# A nanobody against an HTH crp-type domain-containing protein

The nanobody covers a patch of strands and loops on an HTH crp-type domain-containing protein from Magnetospirillum, where exposed backbone and hydrophobic side chains lie among charged residues. All structures and outcomes here are computed rather than measured, with each effect judged by comparing predicted interfaces.

Target: MLALSDTCTAAITGRGGLCACLNATLLGRLRAVAGDVRLDAGEVLFAAGSPADALYGVRHGAVMLCAWVGAERRQILSFHFSGDMVGFTDGGRHHATAIALGRASLCRIPETEMDNDPALRGHVMGILRRNLSQSLDMQVRLGRMSAAERVRALLTELHGRLGGGGELHLPMRIAEMADYLGLRPETVSREMSALRQAGVVGAFTHDGMLPILRPDGL

Starting nanobody: QVQLVESGGGLVQAGGSLRLSCAASGFTVSDASMHWYRQAPGKEREWVAAIIGRGGRIHYADSVKGRFTISRDNAKNTVYLQMNSLKPEDTAVYYCNVIVRGPDGYIGSYWGQGTQVTVSS

The predicted pose of the binder on its target:
């Protein structure tokens, strides 16, 4: 794969990510200090309240960042795919819980490595700025968009982040989409059906892929 | 139905030991992320330790590392916190928390009622 690609922001070829954006020297240093983390589906990467002493770069799979309001009301704050990072905090402790959606592998980068490496810190800052922009966009979606607009915006976002091809492998179920969008699962299902009736997306394949028939209709 | 029942708290002298238990029902502890938290009077709840997933990945807060040991007994569906070399600063209500996938695939977060640990000088 393109392990030494030109930039993290350019490496969307399914193997993109922090490791793909780094030059050979920095990648060598990262391999010397980075840990390998492998998670089964549903396994916690870090819990709310636990020490935030490392950042995590997703190599393969997907991770969701979750908060619960009481026992039963889950809000998904963000999804993290190959090339994304999770674990940013301003208070030394995680605000939310990170959970693998399916089998996942990640690089664990001790927080102190950011302090010691300006080039690594620069790349990580770029990722943080993108996460901030995504969070700001999400505030507008939750506050001012209809259910239909939210579902379309999510599919547009995922289509762009996951390769932009004619099929989209959704790494999450309808329940996770609903908890991300602040909608009931039935509402998300209904809006997905409306997009299919309009010829924008197809029926899910046996492999769980969603055909994107008219990307401009998202 | 997910339920967690903590036990094993009590009054102990500084330097002593206690073992807390978290008996779980409605899920299998080996499939879950099991956590201990504690809350001292007037303070925010503090994360203490975790044993996570089938691999049993173990983590500790710095304040307890070397003194506390988390373990699980899959046959009894129970998680333990062995607390050695206890200090007055360890005085708190200790809570068991689980993050677990239910039968419908939903991943939830559940809490026990807590058990009091008091360490006197």
């Amino acid at each position: 794969m393109l392990a030494l690609s030109d930039t993290c922001t350019a490496a969307i070829t399914g193997r993109g990510g922090l490791c793909a954006c780094l030059n050979a020297t920095l990648l060598g240093r990262l391999r010397a200090v980075a840990g390998d983390v492998r998670l089964d589906a549903g396994e916690v990467l870090f819990a709310a309240g636990s020490p935030a002493d490392a950042l995590y770069g997703v190599r393969h799979g997907a991770v969701m960042l979750c908060a619960w309001v009481g026992a039963e009301r889950r809000q998904i704050l963000s999804f993290h795919f190959s090339g994304d990072m999770v674990g940013f905090t301003d208070g030394g402790r995680h605000h939310a819980t990170a959970i693998a959606l399916g089998r996942a592998s990640l690089c664990r980068i001790p927080e102190t490595e950011m302090d010691n490496d300006p080039a690594l810190r620069g790349h990580v800052m770029g990722i943080l700025r993108r996460n901030l922009s995504q969070s700001l966009d999400m505030q507008v979606r939750l506050g001012r968009m209809s259910a239909a607009e939210r579902v379309r915006a999510l599919l547009t976002e995922l289509h762009g982040r996951l390769g932009g091809g004619g099929e989209l492998h959704l790494p999450m179920r309808i329940a996770e989409m609903a908890d991300y969008l602040g909608l009931r699962p039935e509402t998300v299902s209904r809006e997905m059906s409306a997009l299919r009736q309009a010829g924008v997306v197809g029926a899910f394949t046996h492999d769980g892929m969603l055909p994107i028939l008219r990307p401009d209709g998202l | 139905q997910v339920q967690l029942v903590e036990s094993g708290g009590g009054l102990v002298q500084a330097g002593g030991s206690l073992r807390l238990s978290c008996a779980a029902s409605g899920f299998t502890v080996s499939d879950a992320s099991m956590h201990w938290y504690r809350q001292a009077p007037g303070k925010e709840r503090e994360w203490v330790a975790a044993i996570i997933g089938r691999g049993g990945r173990i983590h500790y807060a710095d304040s307890v590392k070397g003194r506390f040991t988390i373990s699980r007994d899959n046959a009894k569906n129970t998680v333990y916190l062995q607390m050695n070399s206890l200090k007055p600063e360890d005085t708190a209500v200790y809570y068991c928390n689980v993050i677990v996938r239910g039968p419908d695939g939903y991943i939830g977060s559940y809490w026990g009622q807590g058990t009091q640990v008091t360490v006197s000088s």

Numbering is sequential along each chain. Initially, binder S33 (CDR1) and R57 (CDR2) hydrogen-bond to the backbone of target V44, and R57 pairs with target E43. Framework Y37 and W47 meet the target's A48–P51 loop, while CDR3 reaches across target W68, R74 and I99.

1. The first step, I52K, R57H, I107E and S109E, is predicted to impair binding. K52 bonds to target L45's backbone, but H57 gives up arginine's contacts. E107 exchanges packing against target M64 and I99 for salt bridges with target R74 and R173, close to the target's like-charged E176. The new polar contacts apparently cannot cover the losses.

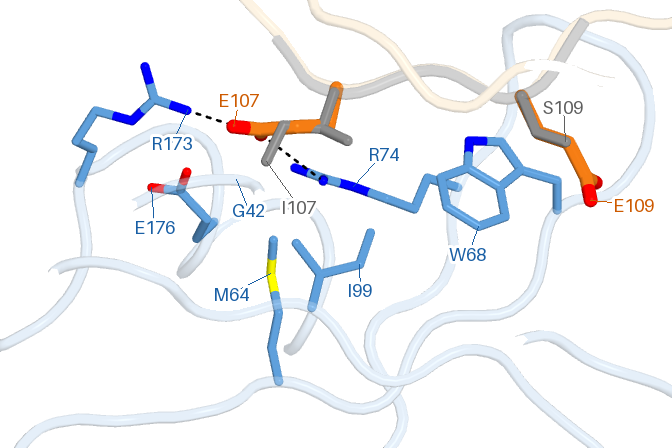
I107E and S109E near target W68, R74 and R173, with old side chains gray, new ones orange and target residues blue. Throughout, dashed lines are the polar contacts of just the one model drawn; a bond that most other predictions lack is treated as absent in the text.

2. G105R with S109D comes out far behind in the prediction. In the starting design, G105's backbone bonds to target R173 and S109 rests against target W68. The variant cannot be placed reliably, so its contacts offer no explanation.

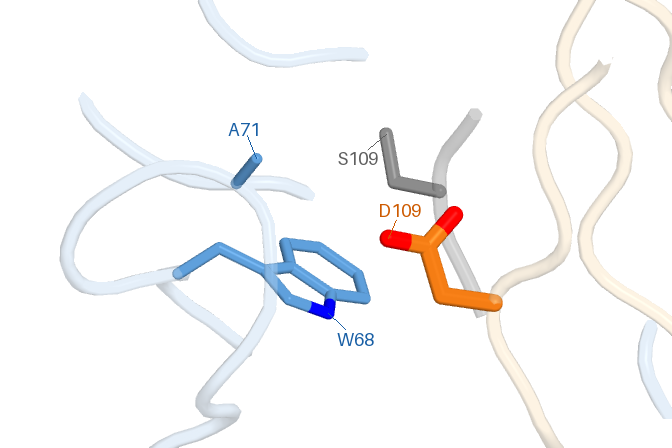
S109D beside target W68 and A71.

3. R57V and Y106L are predicted to be very harmful. Valine cannot reproduce R57's salt bridge to target E43, and leucine replaces a ring lying against target R74. Either could matter, but the model finds no dependable binding position.

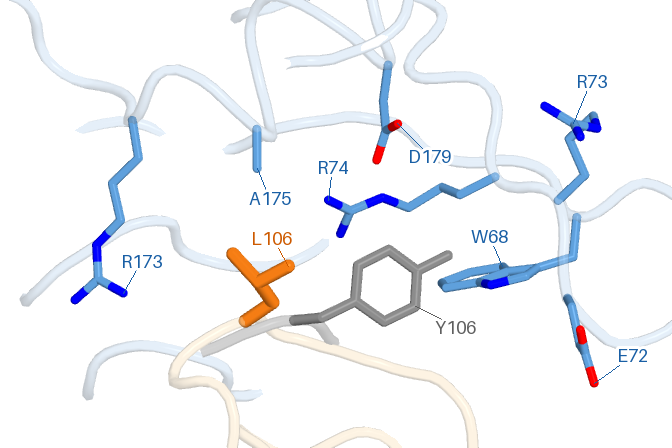
Y106L near target R74, R173 and A175.

4. I52Y with S109N is predicted to boost binding greatly, and becomes the running best. Both positions keep their partners, target V44 for Y52 and target W68 for N109. A better fit is plausible, but the contacts neither explain the gain nor assign it to one mutation.

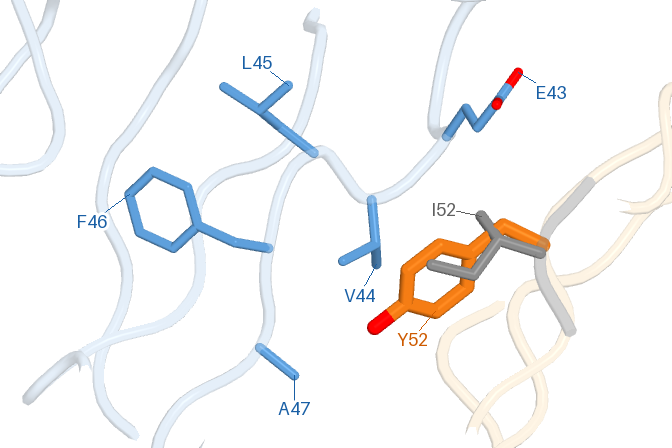
I52Y beside target residues E43 to A47.

5. Y52M and Y106T are computed to be unfavorable. M52 still lies against target V44, whereas T106 only grazes target R74, where tyrosine packed. Removing two aromatic rings probably leaves a less complete fit.

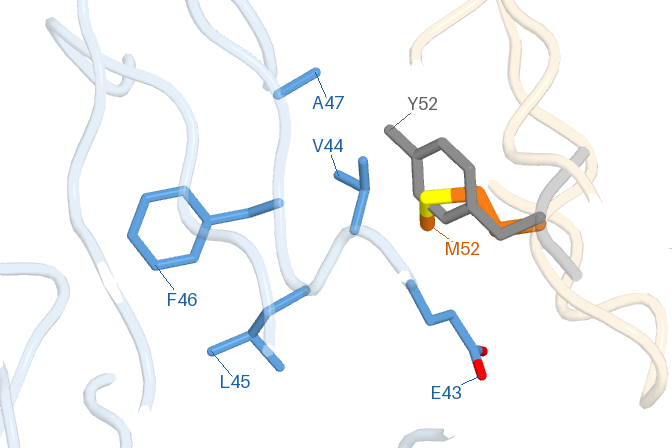
Y52M with target V44 and its neighbors.

6. R57F plus Y106F is predicted to diminish binding sharply. F57 loses the salt bridge to target E43 and the bond to target V44's backbone, and binder S33 loses its backbone partner too. F106 shifts from target R74 to A175. Added packing elsewhere seems a poor substitute for those polar anchors.

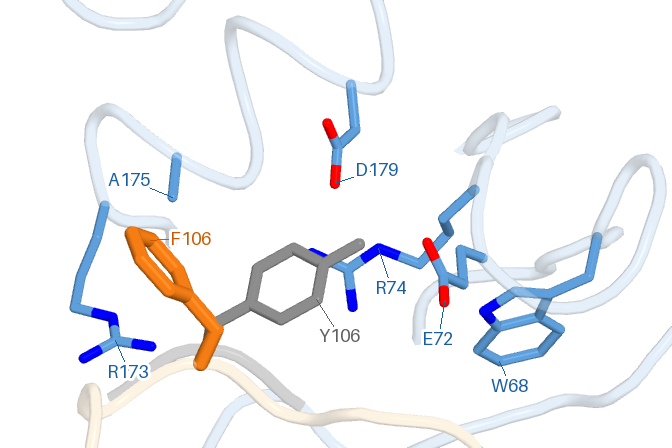
Y106F near target R74 and A175.

7. Y52W and G53N come out far behind in the prediction. Tryptophan, though larger than tyrosine, merely brushes target V44. Binder N53 and R54 now engage target E43, but R57 loses that partner and S33 lets go of target V44. CDR2 appears to rearrange at the expense of the central contacts.

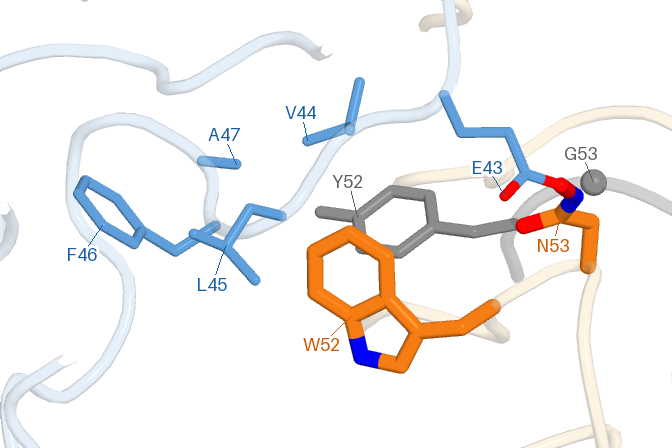
Y52W and G53N alongside target E43 to A47.

8. S33T with G105Y is computed to be strongly unfavorable. T33 still touches target V44 but lacks serine's hydrogen bond, and binder R57 loses its salt bridge. Y105, like glycine, hardly reaches target R173. Threonine's extra methyl may disturb a closely fitted site.

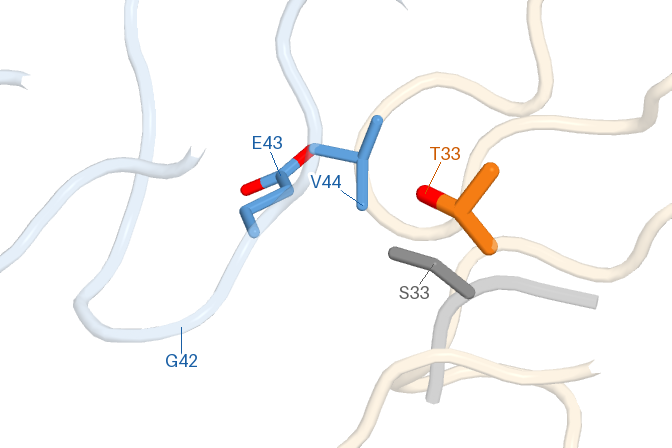
S33T beside target G42, E43 and V44.

9. S33H and Y106R are predicted to impair binding severely. H33 bonds to the backbone of target G42 instead of V44, and binder R57 also loses its bond to target V44. R106 trades packing against target R74 for a salt bridge with target D179, which apparently does not compensate.

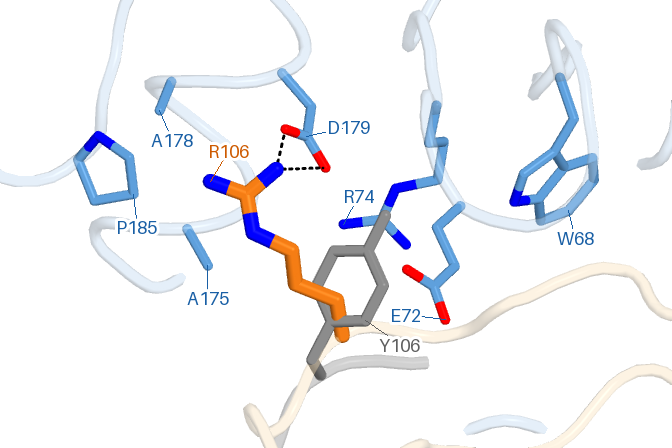
Y106R near target R74 and D179.

10. G55R, R101L, G102F and D104S are predicted to improve binding, and all four enter the running best. Where glycine made no lasting contact, R55 pairs with target D40, lies against target R38 and bonds to its backbone. Binder L101 gives up a bond to target L101's backbone, but packs against target A41 and G42 and removes a positive charge near target R173. F102 has no stable partner, and S104 loses a backbone bond to target R173. The added anchor and reduced repulsion are plausible causes, though neither is isolated.

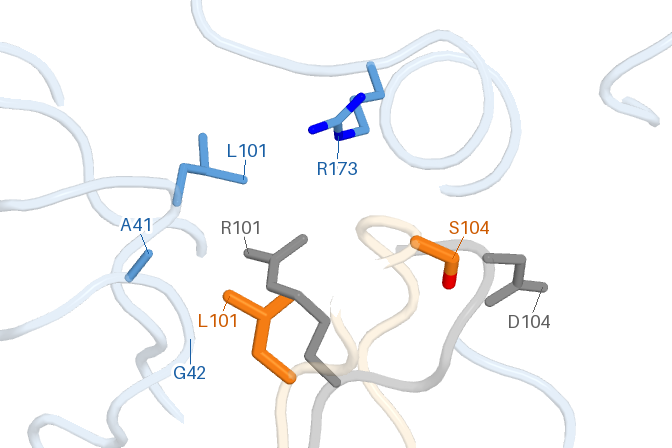
R101L and D104S with target A41, G42, L101 and R173.

11. Y52F, G53P, R54I and S104D are predicted to be very harmful. F52 still meets target V44 and D104 regains its bond to target R173, while P53 and I54 contribute little contact. However, binder S33 loses its hydrogen bond and R55 leaves target R38, perhaps because proline reshapes CDR2.

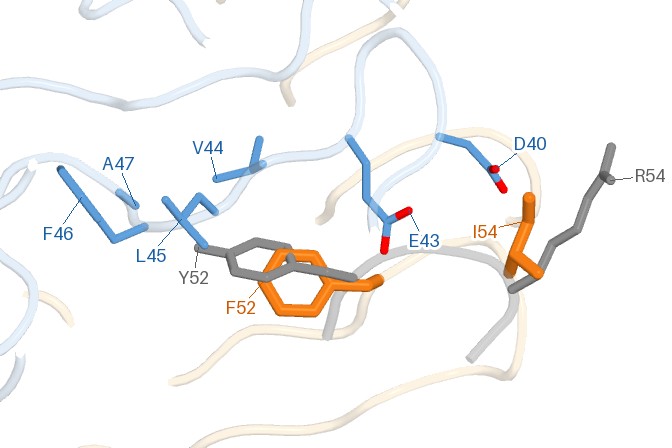
Y52F and R54I near target D40 and V44.

12. R57I with I99V is predicted to diminish binding greatly. I57 makes neither of arginine's polar contacts, and binder R55 loses its pairing with target D40. The shorter V99 keeps target V44 and I99 but no longer reaches target W68. Both the polar and the packing losses may contribute.

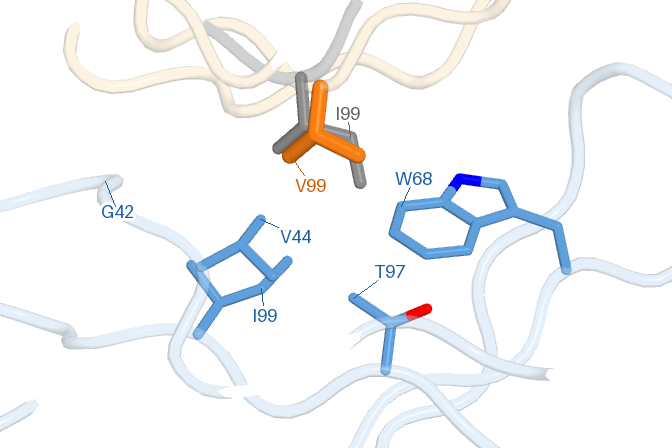
Binder I99V among target V44, W68 and I99.

13. L101R and S104G are predicted to be harmless but bring no clear gain, so the running best stands. R101 packs against target A41 and G42 as leucine does, and G104's backbone bonds to target R173, which serine only skims. This suggests that leucine itself is not essential to the gain in step 10.

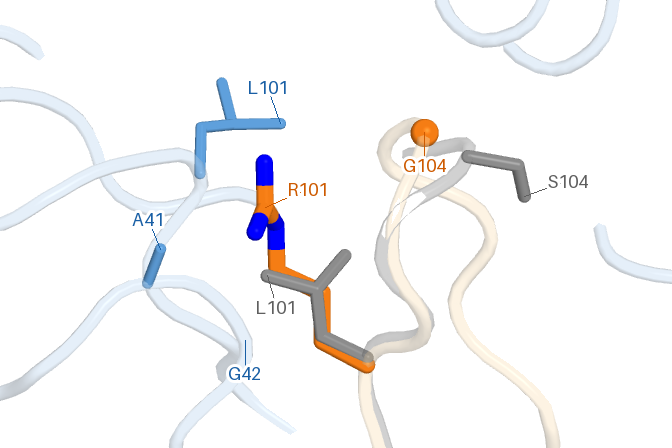
L101R and S104G near target A41, G42 and L101.

14. Y52F and I107R are computed to be strongly unfavorable. In the running best, Y52 packs against target V44 and I107 against target I99. The missing hydroxyl or a charge at a hydrophobic contact could be responsible, but the variant's placement is too uncertain to tell.

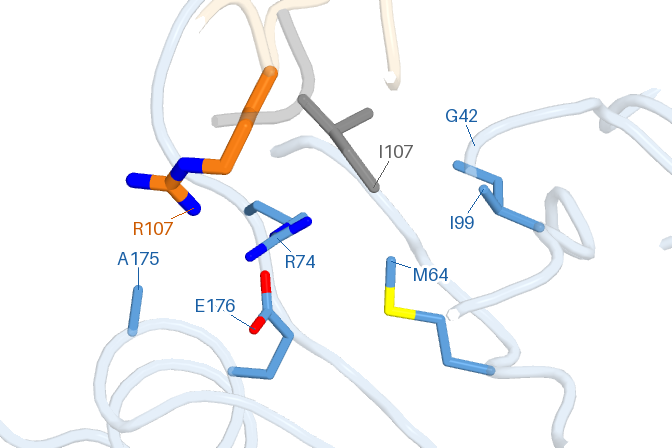
I107R, laid onto the earlier design's pose, near target M64, R74 and I99.

15. Y52R, G53K, L101Y and G105S come out far behind in the prediction. R52 and K53 form salt bridges with target E43 and D40 respectively, S105 bonds to target R173, and Y101 retains target G42. Yet position 52 trades its packing on target V44 for backbone bonds, binder S33 loses its hydrogen bond, and R55 leaves target R38. The new contacts seem to displace more useful ones.

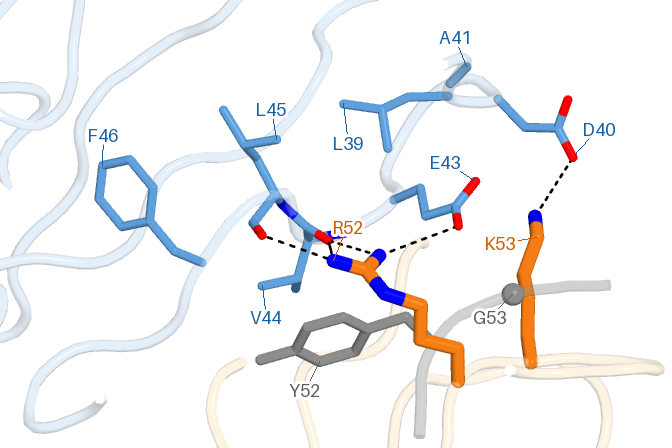
Y52R and G53K beside target D40, E43 and V44.

16. Y52I, R55G, L101R and N109S are predicted to impair binding greatly. These reversions keep packing at all three of positions 52, 101 and 109, but G55 abandons target R38 and D40, and R101 again approaches the like-charged target R173. The result fits the undoing of step 4 and part of step 10.

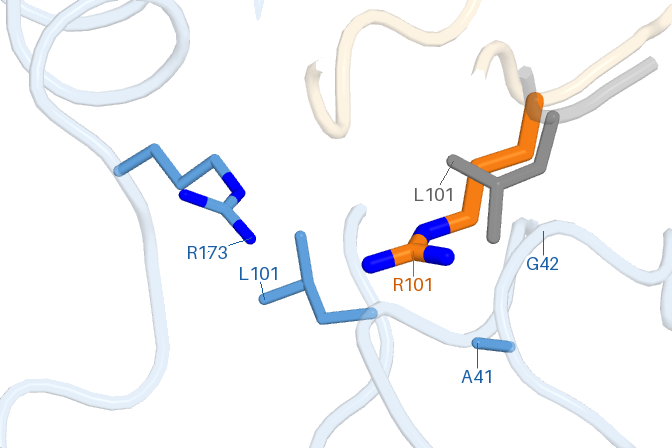
L101R with target A41, G42 and R173.

The overall best is the design from step 10, carrying I52Y, G55R, R101L, G102F, D104S and S109N. It is predicted to bind far better than the start, with a confidently modelled interface.

Final nanobody: QVQLVESGGGLVQAGGSLRLSCAASGFTVSDASMHWYRQAPGKEREWVAAIYGRRGRIHYADSVKGRFTISRDNAKNTVYLQMNSLKPEDTAVYYCNVIVLFPSGYIGNYWGQGTQVTVSS

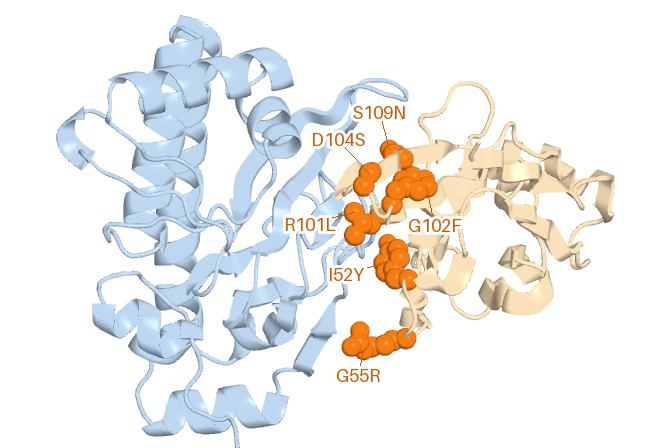
The final complex, with the target pale blue, the binder pale orange and side chains that differ from the start as orange spheres.

The predictions favor a binder anchored around target V44, although mutations always come in groups, so individual preferences are inferences. Binder S33 supplies a small hydrogen-bonding side chain, Y52 supplies aromatic packing, and R55 and R57 each combine a backbone bond with a salt bridge, to target D40 and E43 respectively. Framework Y37 and W47 hold the adjoining loop. In CDR3, the favored residues are isoleucines at 99 and 107 for the hydrophobic surface and N109 against target W68, while position 101 can accommodate leucine or arginine.

The predictions disfavor variants that enlarge S33, replace Y52 or R57, or put a charge at 107. Extra salt bridges are best avoided when they cost the binder its existing hydrogen bonds to the backbone of target V44.